Binder design against a CoA-binding domain-containing protein

A tyrosine stands out at this site, sitting on a helix near two lysines and beside loops rich in proline and glycine. It belongs to the target, a CoA-binding domain-containing protein from Kickxellaceae.

Target sequence, possibly one domain of the protein: MAAGNSSFFASKAFAVVGASANKAKYGNKVLCWYLDKGLPVTPVNPTAHEIEGLPCVKSLAELCSDANDAPAKMRQTSVSVIMPPHVSEQILRQAAALGIGHLWFQPGSEPDRLNALATELGVSVTGGGPCILVHGQSLLDQARL

Starting design, a 63-residue minibinder: DDEFFNLEEFDDSPKPKKYLKLAKKYYKKYKKDPKKKDILYPLFFSIKNGYYSSAEVLIKELQ

Structure prediction before any mutation:
Amino acid sequence: MAAGNSSFFASKAFAVVGASANKAKYGNKVLCWYLDKGLPVTPVNPTAHEIEGLPCVKSLAELCSDANDAPAKMRQTSVSVIMPPHVSEQILRQAAALGIGHLWFQPGSEPDRLNALATELGVSVTGGGPCILVHGQSLLDQARL
Amino acid sequence: DDEFFNLEEFDDSPKPKKYLKLAKKYYKKYKKDPKKKDILYPLFFSIKNGYYSSAEVLIKELQ
């Protein structure tokens, strides 16, 4: 299937690229959304050691330290992205190389030509309007049916 | 804190007056609304990054 068709919330683990310790920032609100729903989430932040009591990793590659487990774990990981669009393109390419199952680009984060690029890279993506803070509960409910 | 909702940051280019006017309107209207405040985050982030197609979608959800 082109671009994949699995539900974002079918994954076993989640990560937030652009997570922030600053409670006023969009990346903090998204991380807290996962915590409030009881979903297993890892903040990705290049400098912070922890955010909201959760240990950070510095990059998507660090989500799995065990090379034997990494391909399976990455396929079952979904990633929320809150970044400027040019950074988001780099994140999409990194995620594709790692075999990440699905990325959700929050509004304002979408790289140019998102759907075409995701198809070329073979990655499932959500973008172009949906926001996890606004639409996430309804999509989570649908995935649990 | 209101610092996230400051539209002077990120992109140095001028932002279209349409989006600045609507963003100020909806911030004042919804900043204390627990149901609609969550739409303000993606709206302002989209405007800051010059991604106006997403801003249009989010404005429709506020109308």

All structures and binding outcomes here are computed, not measured. Each candidate is made from the best design so far, called the reference, and compared with it.

1. Binder P42, in helix 2, rests against target Y26, P107 and C131. What happens to binding with the swap P42A? Prediction: binding decreases. The candidate has no reliable pose, so its contacts are unknown. Alanine may be too small to cover the surface that the proline ring meets. The starting design remains the reference.

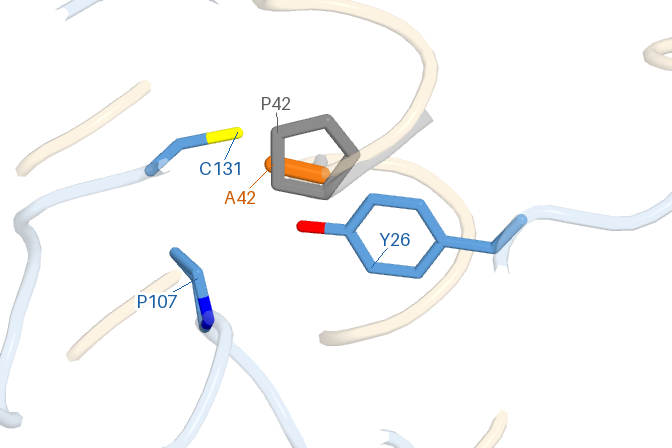
P42A is shown with the old side chain in gray, the new one in orange, and target Y26, P107 and C131 in blue. Only one of the repeated predictions is pictured each time, with dashes for its possible hydrogen bonds; some don't hold up in repeat predictions, and the text doesn't count them.

2. Binder Y41, in helix 2, lies against target Y26, K29 and L133. In helix 3, L58 grazes target P107 and G129, and E61 hydrogen-bonds to target H135. Does binding survive Y41L, L58V and E61M intact? Prediction: no, it weakens. No dependable pose emerges. Losing the aromatic ring or the hydrogen bond could matter, but the swaps cannot be judged separately, and none is kept.

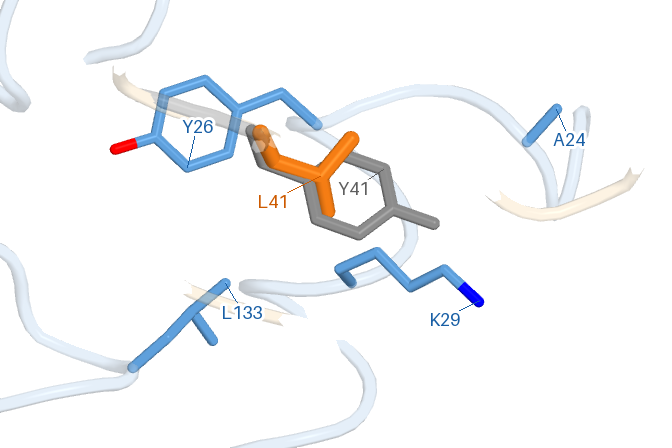
Y41L is shown with target A24, Y26, K29 and L133.

3. Binder L7 sits in a loop and makes no lasting contact with the target. Does L7D help or harm binding? Prediction: it helps, and this candidate becomes the reference. D7 also stays off the target, but binder E9 gains a salt bridge to target K25. Binder F4 loses target Y26, binder I39 loses target V134, and binder S46 loses its hydrogen bond to the target's P107 backbone. The benefit may be indirect, with a more acidic loop settling near the lysine.

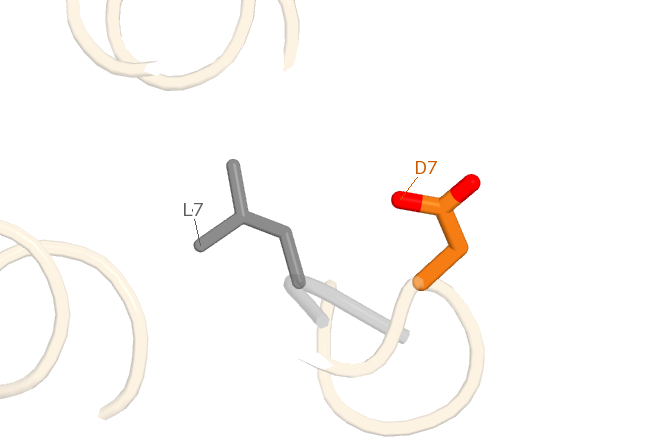
L7D is shown with the old binder laid onto the new pose and no target residue close enough to draw.

4. Binder E61, in helix 3, now only brushes target V134 and H135. Should the E61F candidate bind worse than the reference? Prediction: yes, far worse, so E61 stays. There is no trustworthy pose to explain the drop, though a bulky nonpolar ring may be a poor substitute for a carboxylate that can pair with histidine.

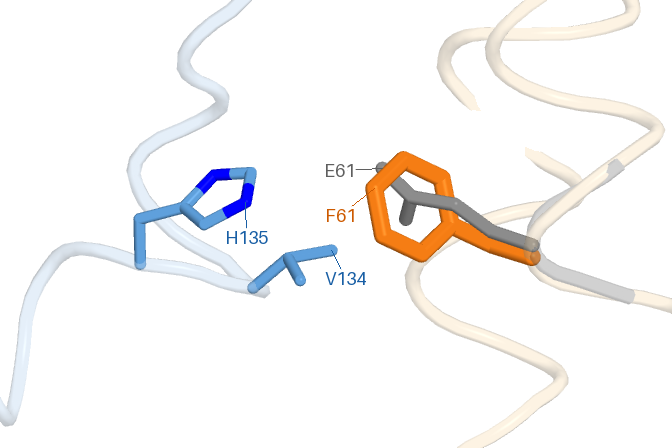
E61F is laid onto the earlier design's pose, beside target V134 and H135.

5. Binder Y51, in the loop between helices 2 and 3, touches target P85, G108 and E110 and hydrogen-bonds to the E110 backbone. Does Y51K compromise binding? Prediction: no, it strengthens it. Lysine keeps those contacts and adds a salt bridge to target D112, probably because its long chain can pack while its charged tip reaches the acid. Binder I39 regains target V134, and binder S46 and S54 gain hydrogen bonds to the target's G108 backbone and E110, respectively. Y51K is carried forward.

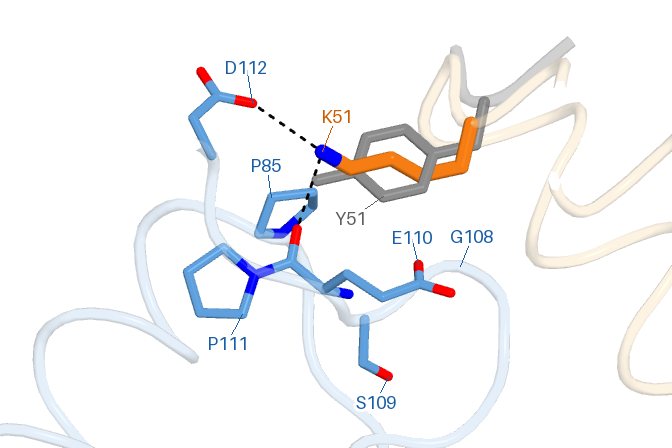
Y51K is shown with target P85, G108, S109, E110, P111 and D112.

6. Binder F4, in a loop, skims target A24; L22, in helix 1, has no stable target contact; and L58 now leans on target P107. Do F4I, L22K and L58N together bring a gain, a loss or no real change in binding? Prediction: a gain, and all three enter the reference. I4 meets target Y26, K22 stays off the interface, and N58 hydrogen-bonds to the target's G129 backbone. An amide plausibly suits the accessible backbone of a glycine, but no single swap can take the credit.

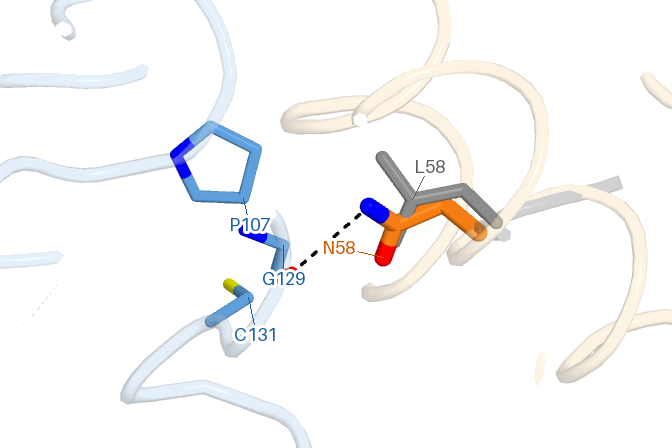
L58N is shown with target P107, G129 and C131.

7. Binder N49, in helix 2, nestles against target P85 and G108 and hydrogen-bonds to the G108 backbone. What happens to binding if N49F is introduced? Prediction: it falls sharply. The ring touches target P84 and P85 but cannot supply the hydrogen bond, and binder S54 and N58 lose their bonds to the target's G129 backbone. Nonpolar contact seems a poor trade for this polar network. N49 stays.

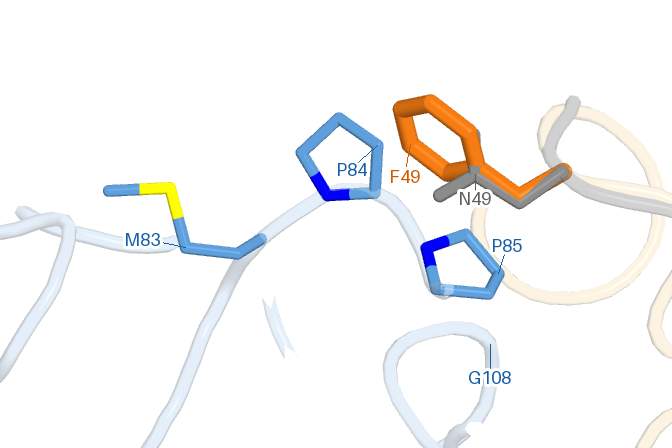
N49F is shown with target M83, P84, P85 and G108.

8. Binder S54, in helix 3, touches target P107 and hydrogen-bonds to target E110 and the G129 backbone. Does binding come through S54H intact? Prediction: no, it weakens. Histidine keeps the E110 bond and reaches target G128, but loses the G129 bond. Although the binder's E9 gains a salt bridge to target K25, its I39, N49 and K51 each lose some packing. The larger side chain may nudge the binder out of register, and the swap is dropped.

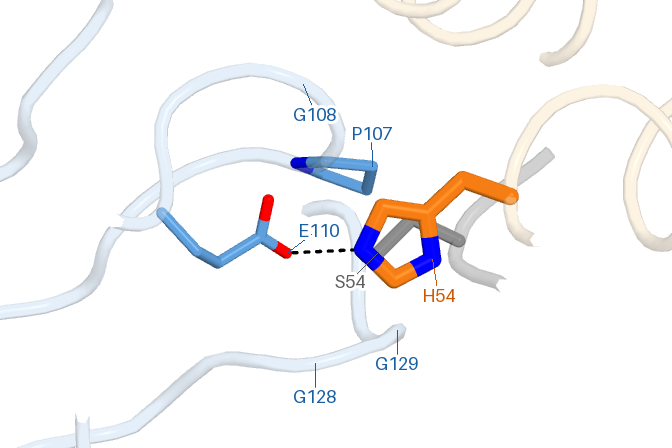
S54H is shown with target P107, G108, E110, G128 and G129.

9. Binder P42 still sits against target Y26, P107 and C131. Does P42W help or harm binding? Prediction: neither, really. Tryptophan keeps those partners and adds target I82 and Q106, while binder D38 gains packing and a hydrogen bond with target Y26. However, binder F45 loses target Y26 and I82, and binder Y41 loses target K29. The gains and losses appear to cancel, and the reference keeps proline.

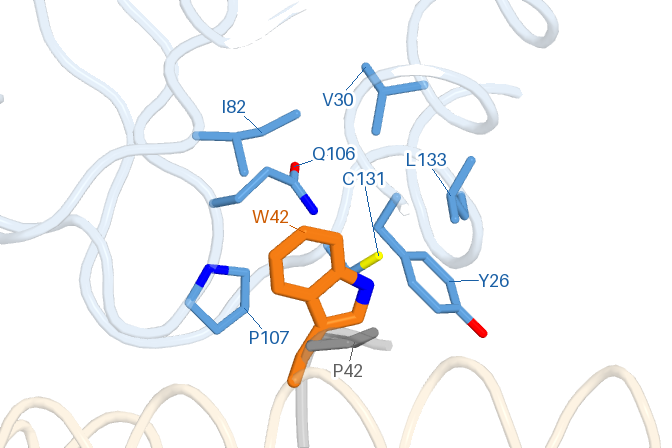
P42W is shown with target Y26, V30, I82, Q106, P107, C131 and L133.

10. Binder N49 holds its place against target P85 and G108, bonded to the G108 backbone. Should the N49A candidate bind worse than the reference? Prediction: yes, much worse, so it is set aside. The candidate cannot be placed on the target with confidence. Since both small and large nonpolar replacements fare badly, the amide's hydrogen bonding probably matters more than size alone.

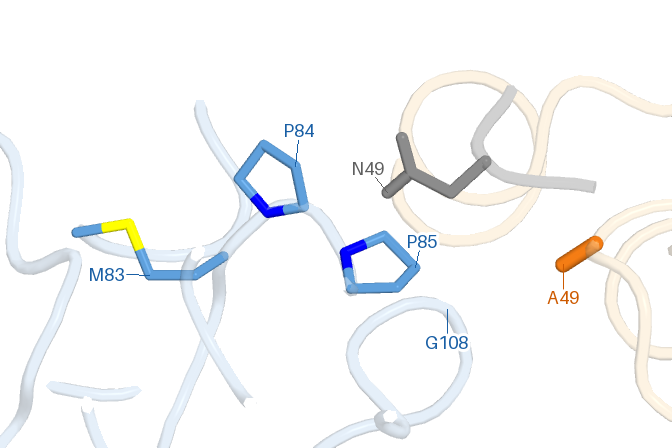
N49A is laid onto the earlier design's pose, beside target M83, P84, P85 and G108.

11. Binder I4, in the N-terminal loop, touches target Y26. Does I4L compromise binding? Prediction: no, binding is about the same. Leucine makes no persistent target contact, which suggests that touching Y26 from this position contributes little. The reference keeps I4.

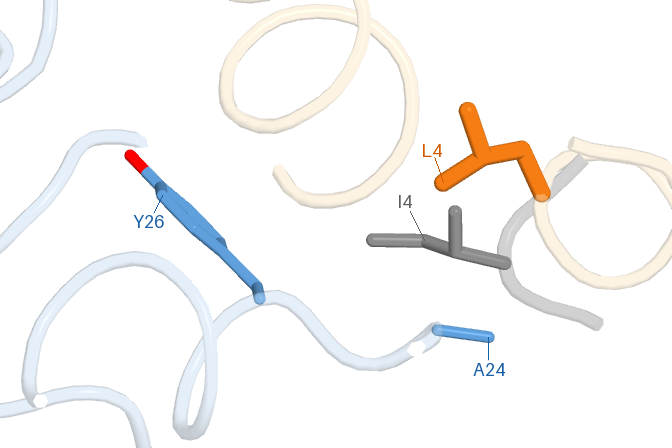
I4L is shown with target A24 and Y26.

12. Binder S54 lies on target P107 and links target E110 with the G129 backbone. Is S54T a gain, a loss or no real change for binding? Prediction: a loss. Threonine retains P107 and the E110 bond but not the G129 bond. Binder V57 and N58 also lose their hold on G129, and binder N49 loses its packing against target G108. Even an extra methyl group seems to crowd this spot, so serine stays.

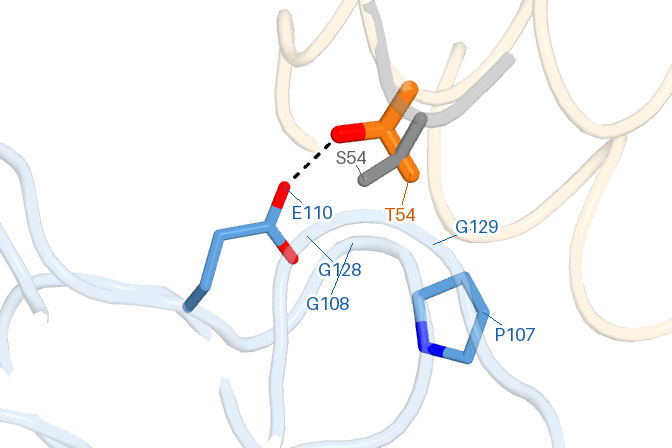
S54T is shown with target P107, G108, E110, G128 and G129.

13. Binder P42 covers the patch formed by target Y26, P107 and C131. What happens to binding with P42Y? Prediction: it decreases, and P42 remains. Tyrosine keeps that patch and hydrogen-bonds to target Q106. As with tryptophan, binder D38 gains target Y26 while binder Y41 and F45 lose packing. Unlike tryptophan, tyrosine does not pick up target I82, and binder K37 ends up near the like charge of target K29. Those differences may tip the balance.

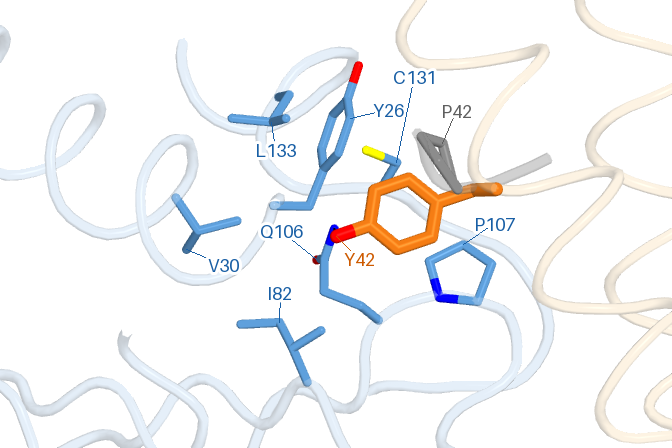
P42Y is shown with target Y26, V30, I82, Q106, P107, C131 and L133.

14. Binder I4 rests on target Y26 in the reference. Does binding survive I4V intact? Prediction: yes, essentially unchanged. The shorter valine touches target K25 instead. This loop position seems to tolerate several aliphatic side chains without needing a particular partner. The reference does not change.

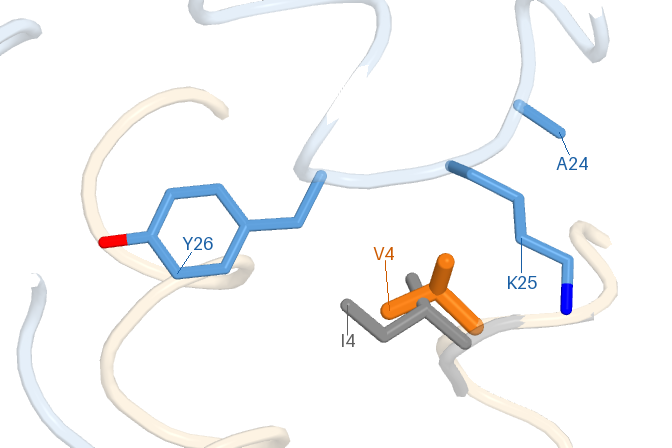
I4V is shown with target A24, K25 and Y26.

15. Binder D38, in helix 2, lies against target L133. Does D38N help or harm binding? Prediction: neither to any real extent. Asparagine has a similar shape and makes the same contact, so the negative charge appears dispensable here. D38 is retained.

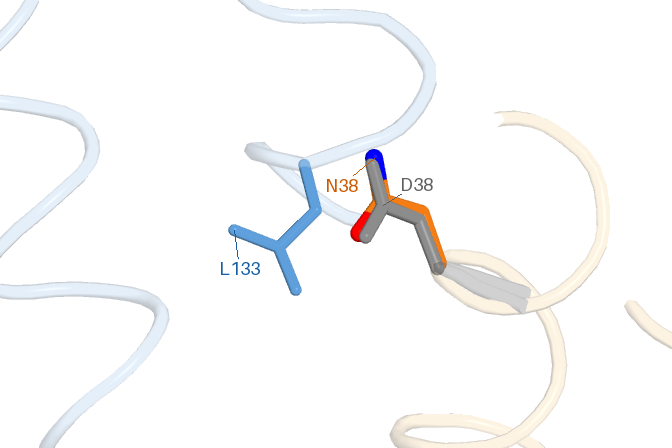
D38N is shown with target L133.

16. Binder P16, in helix 1, has no regular contact with the target. Should the P16T candidate bind worse than the reference? Prediction: no, it should bind better, and it becomes the reference. Threonine also stays off the target, so the contacts do not explain the gain. Replacing proline restores a backbone NH and might help the binder's own fold.

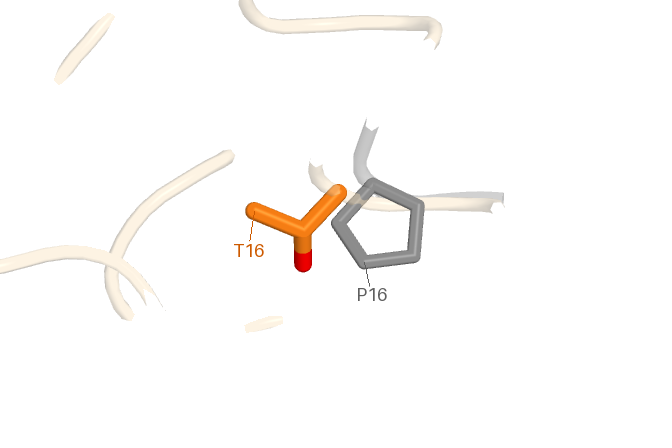
P16T is shown with no target residue near enough to draw.

17. Binder S54 still touches target P107 and bonds to target E110 and the G129 backbone. Does S54Y compromise binding? Prediction: yes, severely. Tyrosine lies against target E110 and G128 but makes none of serine's hydrogen bonds, and binder N49, K51 and V57 lose packing. As with histidine and threonine, a shortage of room is the likely cause. The swap is not kept.

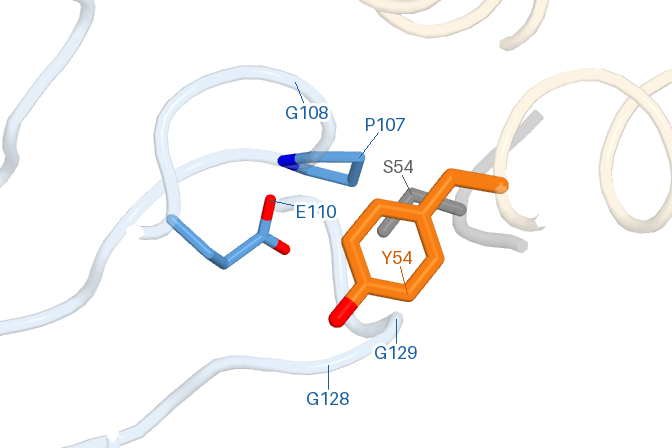
S54Y is shown with target P107, G108, E110, G128 and G129.

18. Binder F45, in helix 2, fits among target Y26, I82, M83, G108 and S109. With F45V built in, is there a gain, a loss or no real change in binding? Prediction: a large loss. Valine reaches only Y26. Binder Y41 gains a hydrogen bond to target K29 but leaves target K25 and L133, and binder S46 loses its bond to the target's P107 backbone. Valine is probably too short to fill the space that the ring occupies, and F45 stays.

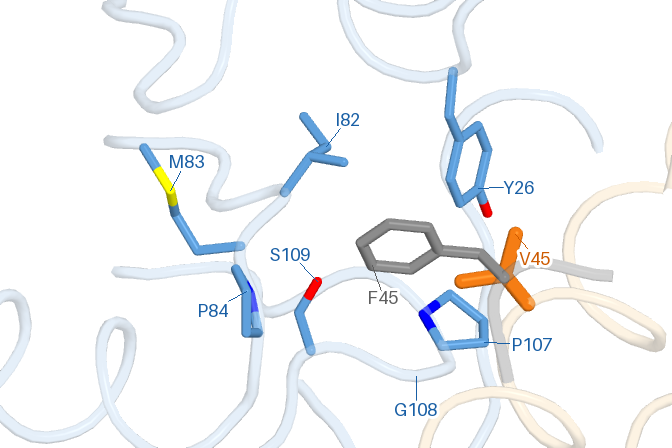
F45V is shown with target Y26, I82, M83, P84, P107, G108 and S109.

The best design overall is candidate 16, which carries F4I, L7D, P16T, L22K, Y51K and L58N. It is predicted to bind far better than the start, and its interface is modelled with confidence.

Final sequence: DDEIFNDEEFDDSPKTKKYLKKAKKYYKKYKKDPKKKDILYPLFFSIKNGKYSSAEVNIKELQ

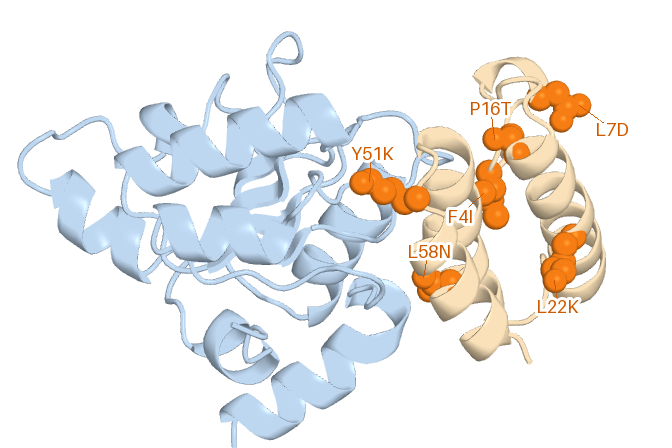
The whole final complex is shown with the target in pale blue, the binder in pale orange, and the side chains that differ from the start as orange spheres.

For this target, the predictions favor an interface carried by binder helices 2 and 3 and the loop between them. On helix 2, they favor a large aromatic F45 reaching from target Y26 to I82 and M83, supported by Y41 and a compact P42. Tryptophan is tolerated at 42, whereas alanine and tyrosine fare worse.

Along the target's loops, the predictions favor small polar side chains that bond to backbone: binder N49 at target G108, and binder S54 between target E110 and G129. Binder N58 fits this pattern, though it is tested only alongside other swaps. Complementary charges are also favored, with binder K51 facing target D112 and binder E9 facing target K25. Away from the interface, binder D7 and T16 improve predicted binding, while positions 4 and 38 accept conservative swaps.

In the binder, the predictions argue against cutting F45 down to valine, making N49 nonpolar, enlarging S54, or putting phenylalanine in place of E61, which hydrogen-bonds to target H135 in the final model.